# Design review: a minibinder against flavodoxin

The target was a flavodoxin from Actinomycetes: MNTIDGPILVVYASRHGATQAIADRIATTLTGAGHRVDLRAAHERLDVSDYDTFVIGSAIHGNCWLRDASDFVDRNIDHLTTRPVWLFSSGPLGTDTTDAAGRDLRTSSVPTDVTEFSQAIHPRDHRVFFGALDAATLSASEKAVRRLPALRGLMPEGDFRNWAQIEAWARDVAAQARQPDPPTGRTKPCHDQ

The starting design was a 63-residue minibinder: MYTAEELFKIIKEEMKYPPELSKEELEDYLDALEEIVKMFFPVPEAELEKFRKDMRKNWRESQ

Here is the predicted structure of the unmutated complex.
């Protein structure tokens, strides 16, 4: 059976570069697995009709995706509901993997708008990754405000990304994207097909 | 993880007002603080306005 491998679009929204780097690693991993992959920022103008498969991700701000990413989903919703879609989010910082209530941050950090539009596009998976903060990317006024202990605590400097997990997830995406049709295409060996 | 209300309370408690902090410098600081808080929380404009007013009041009283 011949499988037609159409191109994958990886789309990201990032403010300080950490999520952009995650998207780049995902795209590189998908390319290394043999897919044709374009990597684009969510604010770019592009025609999504050229792509068969989508990986869409964003930094988490205010318990939501960045507006560029949610706007990308909204304006392309009709196409996305008919195609394989994977989602990723980047937000948690620091070495703690649980919130104050003891819940896994990767589960408790799912953005509200992701929950909402997932009901329409039915992504094959959504994964939350930890992010990174390089204080050198902050403006002088952001640095000054970050000196407040509470904000310094919310904004620990460091790279908390688990690249092995990101690459493993991307390899899973690559493997699933090679399926010739949606999983419901297979039927019983039966005479009326 | 804080609510925006909890964070504002903590910031008011942590903020120090050096004797030479001008009003202009305070407003620049509040602008940057607002932008950073919005990164972590969806905050209604009315709540931001109240927070800025409280911070200005505290600054005047520290003077």

All structures and outcomes described here were predicted by a model, and none was measured.

The binder's first helix set Leu7, Ile11 and Glu14 against the target stretch from Leu148 to Leu151. Its second helix laid Tyr29, Ala32, Leu33, Ile36 and Phe40 along the largely nonpolar target surface between Ser141 and Met155. Binder Met39 and Pro42 reached the target loop around Gly62.

Each trial was compared with the parent, meaning the best design at that point. Replacements were carried forward only where stated.

## The two helices and the surface around target Val145

In trial 1, I11V+M39I made predicted binding far weaker. Binder Ile11 had rested on target Leu148, while binder Met39 had met target Arg15 and His61. Both replacements shortened the side chain's reach, but the variant could not be placed reliably, so the cause remained uncertain.

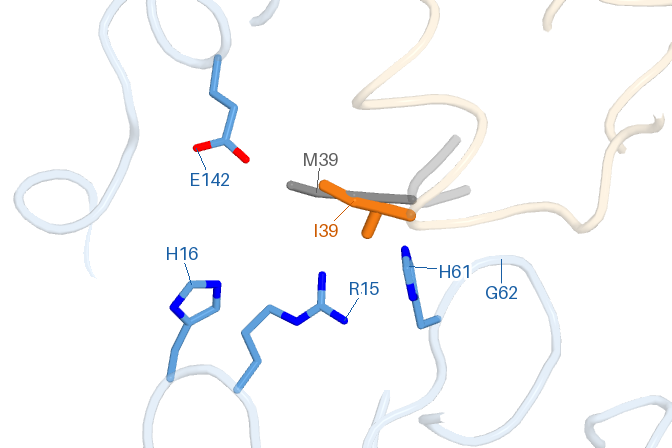
M39I is shown with the old side chain gray, the new one orange, and target Arg15, His16, His61, Gly62 and Glu142 blue. Throughout, dashed lines are the polar contacts of just the one model drawn; a bond that most other predictions lack is treated as absent in the text.

In trial 2, E14Y+F40K was expected to weaken binding greatly, and no dependable pose emerged. Binder Glu14 had hydrogen-bonded to the backbone of target Ala150, and binder Phe40 had covered target Leu154 and Met155. Losing that bond or bringing a charge onto the nonpolar patch could each have been costly.

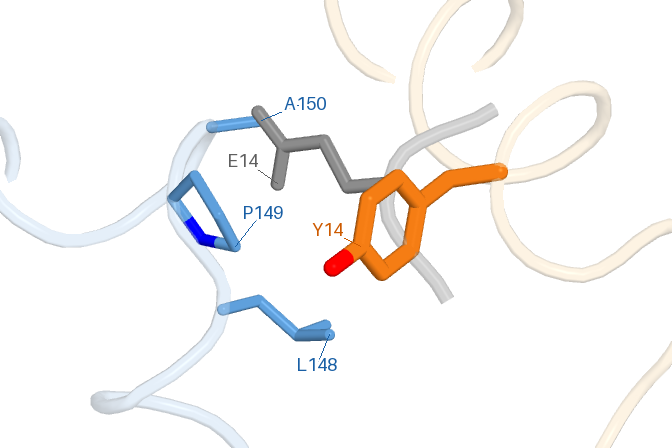
E14Y is shown beside target Leu148, Pro149 and Ala150.

I read the prediction for trial 3, A32P+I36W, as a large loss for binding. Binder Ala32 had touched target Ser141, and binder Ile36 had sat among target Glu142, Val145, Leu151 and Met155. Proline may have distorted the helix, or tryptophan crowded the interface, but there was no trustworthy pose to check.

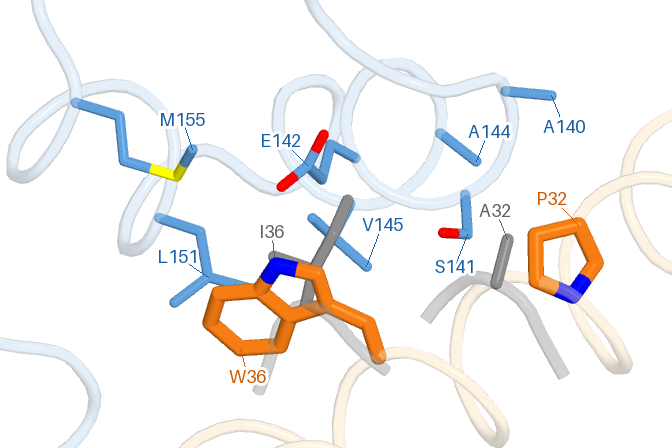
I36W and A32P are shown with target residues including Ser141, Glu142, Val145, Leu151 and Met155.

Against the parent, Y29D+I36V+P42T in trial 4 was predicted to leave binding about the same. Binder Asp29 only grazed target Val145, where tyrosine had covered both it and Ala144. Binder Val36 kept target Val145 and Leu151, while binder Thr42 sat more loosely on target Gly62 than proline had. The lost contacts appeared dispensable in this combination.

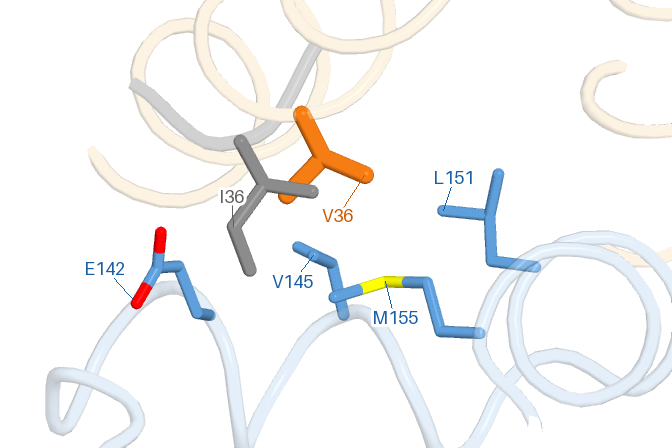
I36V is shown among target Glu142, Val145, Leu151 and Met155.

For trial 5, I36V+M39Y, the affinity prediction was a decline from the parent. Binder Tyr39 kept methionine's contacts with target Arg15 and His61 and its backbone hydrogen bond to target Gly62. Binder Val36 lost target Leu151, but valine had been tolerated in trial 4, so the contacts offered no clear explanation.

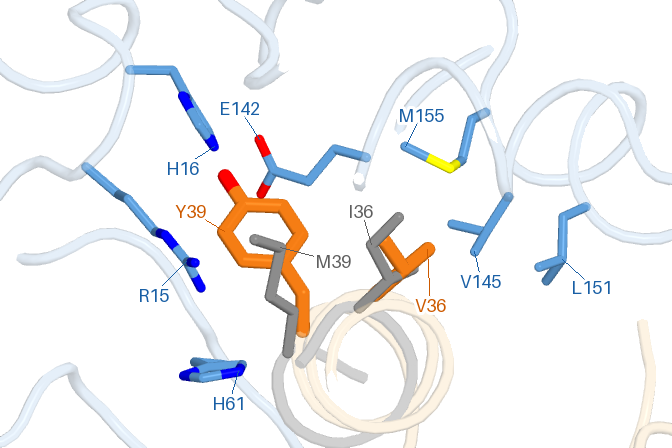
M39Y and I36V are shown with target residues including Arg15, His61, Val145 and Leu151.

Trial 6 modified the binder through L33I+E35D, and its computed affinity rose. Binder Ile33 lay on target Val145 as leucine had, and binder Ala32 joined it there. Binder Asp35 approached the like charge of target Glu142, whereas glutamate had lacked a steady partner. With some packing also lost from binder Leu7 and Ile36, the contacts did not readily explain the gain. Both replacements were carried forward.

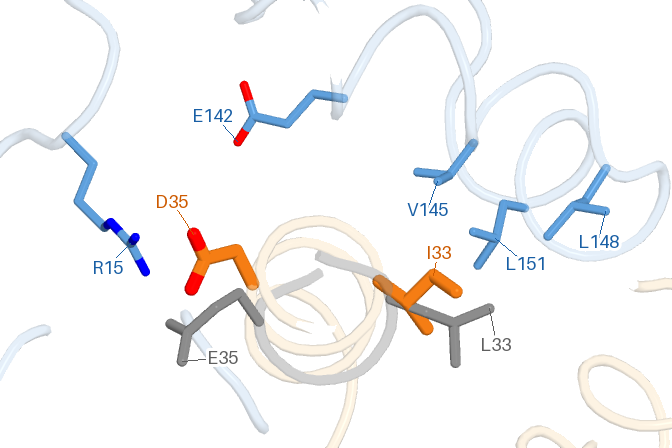
L33I and E35D are shown with target Arg15, Glu142, Val145, Leu148 and Leu151.

## The target loops around His61, Leu93 and Ala100

In trial 7, A32V+F40Y+F41Y made predicted binding far stronger. Binder Val32 kept alanine's partners. Binder Tyr40 retained target Leu154, exchanged target Met155 for Leu105, and hydrogen-bonded to the backbone of target Leu93, which phenylalanine's side chain cannot do. Its own backbone bonded to that of target Ala100.

Binder residue 41 moved from target Leu154 to Ala100, and binder Asp35 gained a hydrogen bond to target His61. This anchoring to the loops plausibly drove the gain, although no replacement was tested alone. All three entered the parent.

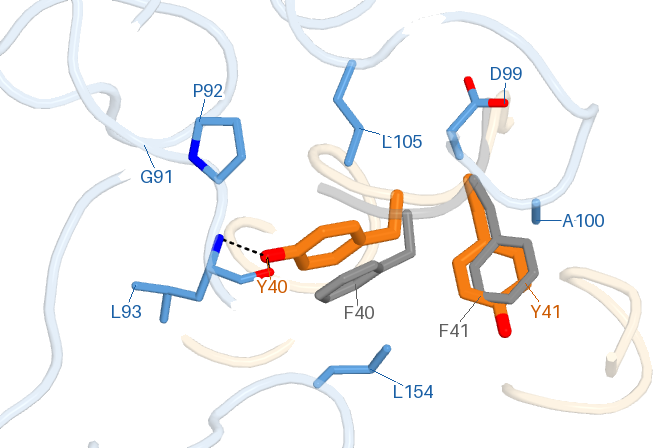
F40Y and F41Y are shown near target Leu93, Ala100, Leu105 and Leu154, with the old binder laid onto the new pose.

In trial 8, Y2F+Y29N+D35L was expected to weaken binding sharply. Binder residue 2 only brushed target Ala100 either way. Binder Asn29 kept target Val145 but lost Ser141 and Ala144. Binder Leu35 still touched target His61 and Gly62, without aspartate's hydrogen bonds to them. Since trial 4 had tolerated a small residue at position 29, the missing bonds seemed the likelier cause.

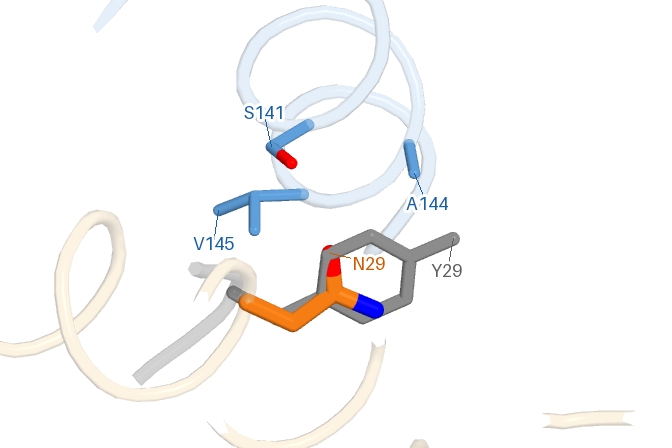
Y29N is shown beside target Ser141, Ala144 and Val145.

## The target ridge from Leu148 to Met155

To my eye, L7M+I11P in trial 9 was a large predicted loss. Binder Leu7 had only skimmed target Ala150 and Leu154, while binder Ile11 had leaned on target Leu151. The variant had no reliable placement. Proline lacks the backbone hydrogen that a helix needs and may have disrupted the first helix.

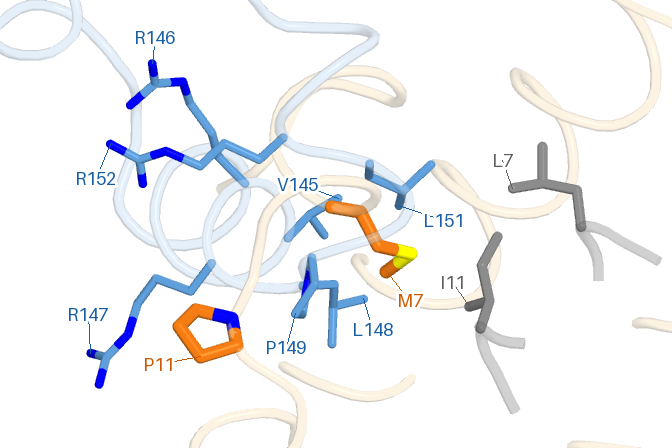
I11P and L7M are shown near target Leu148, Pro149 and Leu151, with the variant laid onto the earlier design's pose.

Against the parent, I11N+I36Q in trial 10 was predicted to give a much poorer binder. Binder Asn11 still met target Leu151, and binder Gln36 still met target Leu154 and Met155, but amides probably suited these greasy partners poorly. Binder Glu14 also lost its hold on target Ala150.

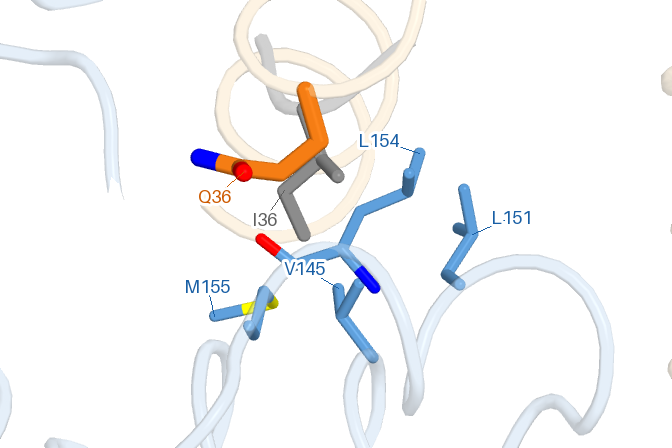
I36Q is shown among target Val145, Leu151, Leu154 and Met155.

For trial 11, E14S+D28T+K38A, the affinity prediction was a steep decline. Binder Glu14 had lain against target Pro149 and bonded to the Ala150 backbone, whereas serine merely grazed target Leu148. Binder residue 28 remained marginal at target Ser141, and binder Ala38 loosened lysine's contact with target Gly62. Lost reach at position 14 or 38 was a plausible cause.

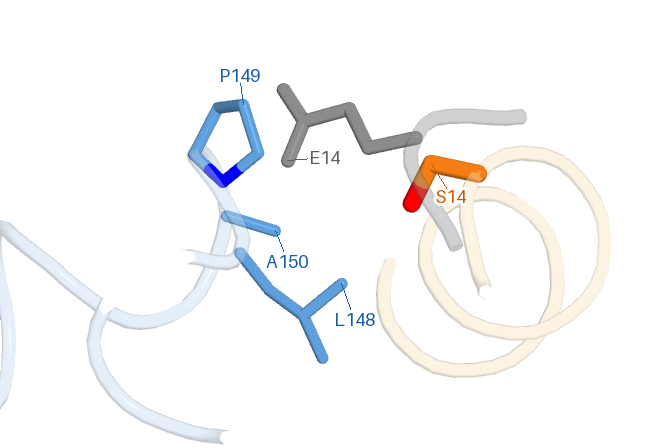
E14S is shown beside target Leu148, Pro149 and Ala150.

Trial 12 modified the binder through I33G+Y41H, and its computed affinity fell steeply, leaving no credible pose. Binder Ile33 had bridged target Val145 and Leu151, and binder Tyr41 had covered target Ala100. Glycine removed a nonpolar side chain and may have loosened the helix, though histidine could also have contributed.

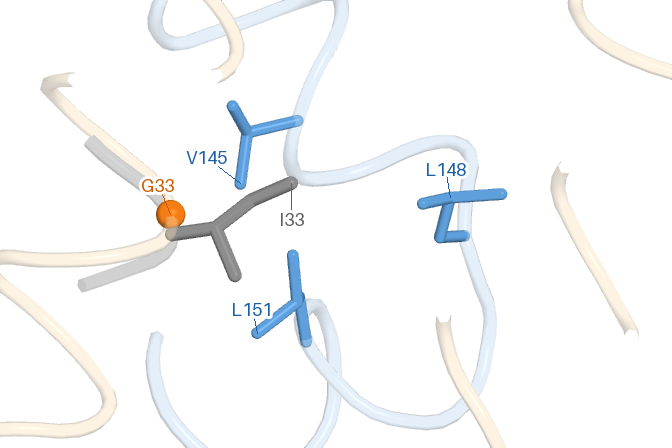
I33G is shown with target Val145, Leu148 and Leu151.

## The contact face of the binder's second helix

In trial 13, D28N+D35Y made modelled binding weaker. Binder residue 28 stayed at the fringe of target Ser141. Binder Tyr35 hydrogen-bonded to target Arg15 and Glu142 instead of His61 and Gly62. The short aspartate apparently fitted this loop better, even with a like charge nearby.

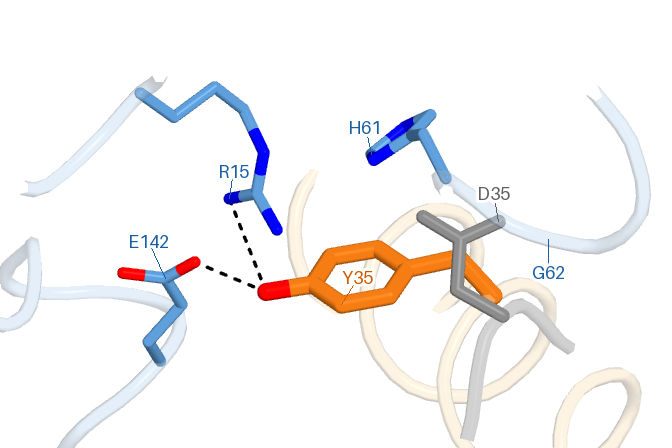
D35Y is shown with target Arg15, His61, Gly62 and Glu142.

In trial 14, A4V+I36T was expected to improve binding. Binder residue 4 had no steady target contact before or after, and binder Thr36 kept isoleucine's partners, target Leu154 and Met155. A smaller branched side chain may have fitted more comfortably, but the contacts did not reveal the reason. Both replacements were carried forward.

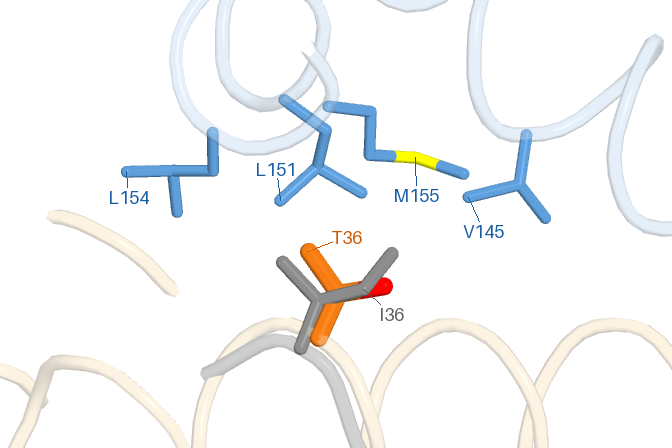
I36T is shown among target Val145, Leu151, Leu154 and Met155.

I read the prediction for trial 15, K9E+S22T+Y29R, as a non-event for binding. Binder positions 9 and 22 made no lasting target contact, and binder Arg29 lay on target Ser141, Ala144 and Val145 as tyrosine had. Arginine's long hydrocarbon stem presumably stood in for the ring. The parent was retained.

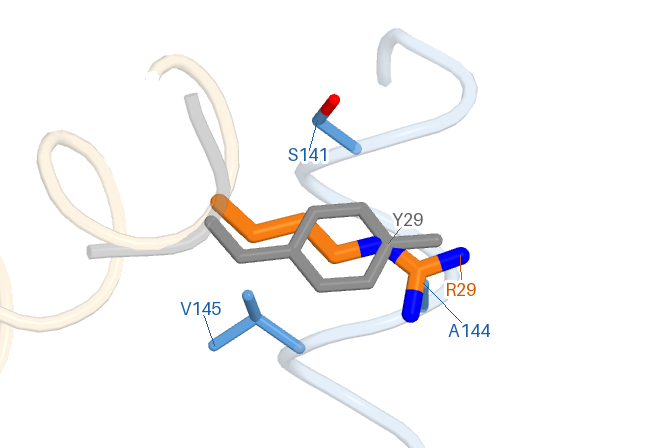
Y29R is shown beside target Ser141, Ala144 and Val145.

## The whole interface

The best design came from trial 14 and carried A4V+A32V+L33I+E35D+I36T+F40Y+F41Y. It had a confidently modelled interface and was predicted to bind far better than the start.

Its sequence was: MYTVEELFKIIKEEMKYPPELSKEELEDYLDVIEDTVKMYYPVPEAELEKFRKDMRKNWRESQ

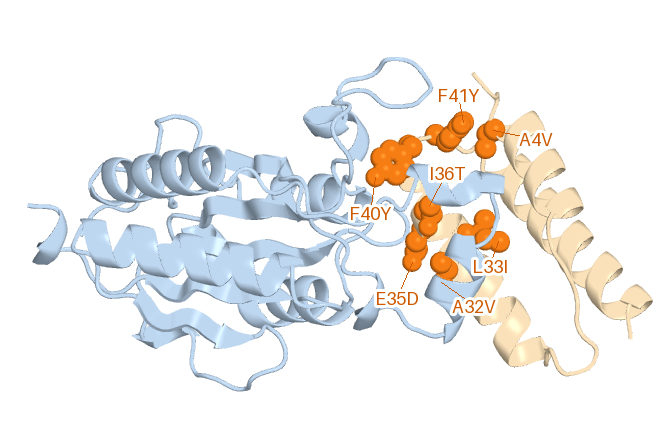
The final complex is shown with the target pale blue, the binder pale orange, and side chains that differ from the start as orange spheres.

The predictions favored nonpolar packing flanked by hydrogen bonds to the target backbone, although replacements always came in groups and individual preferences remained inferences. Binder Ile11, Val32 and Ile33 covered the patch formed by target Val145 and Leu151. Binder position 36 suited a compact, branched side chain against target Leu154 and Met155, and flexible binder Met39 ended up against target Ile60, Gly91 and Pro92.

The favored polar anchors were binder Glu14 for target Ala150, binder Asp35 for target His61 and Gly62, and binder Tyr40 for target Leu93, with binder Tyr41 resting on target Ala100. Binder position 29 was more permissive, accepting aspartate or arginine in the combinations tried.

The predictions disfavored variants with proline or glycine within the contact helices, a smaller or polar residue at binder position 11, tryptophan or glutamine at 36, isoleucine or tyrosine at 39, or lysine at 40, as well as those that gave up binder Glu14 or Asp35.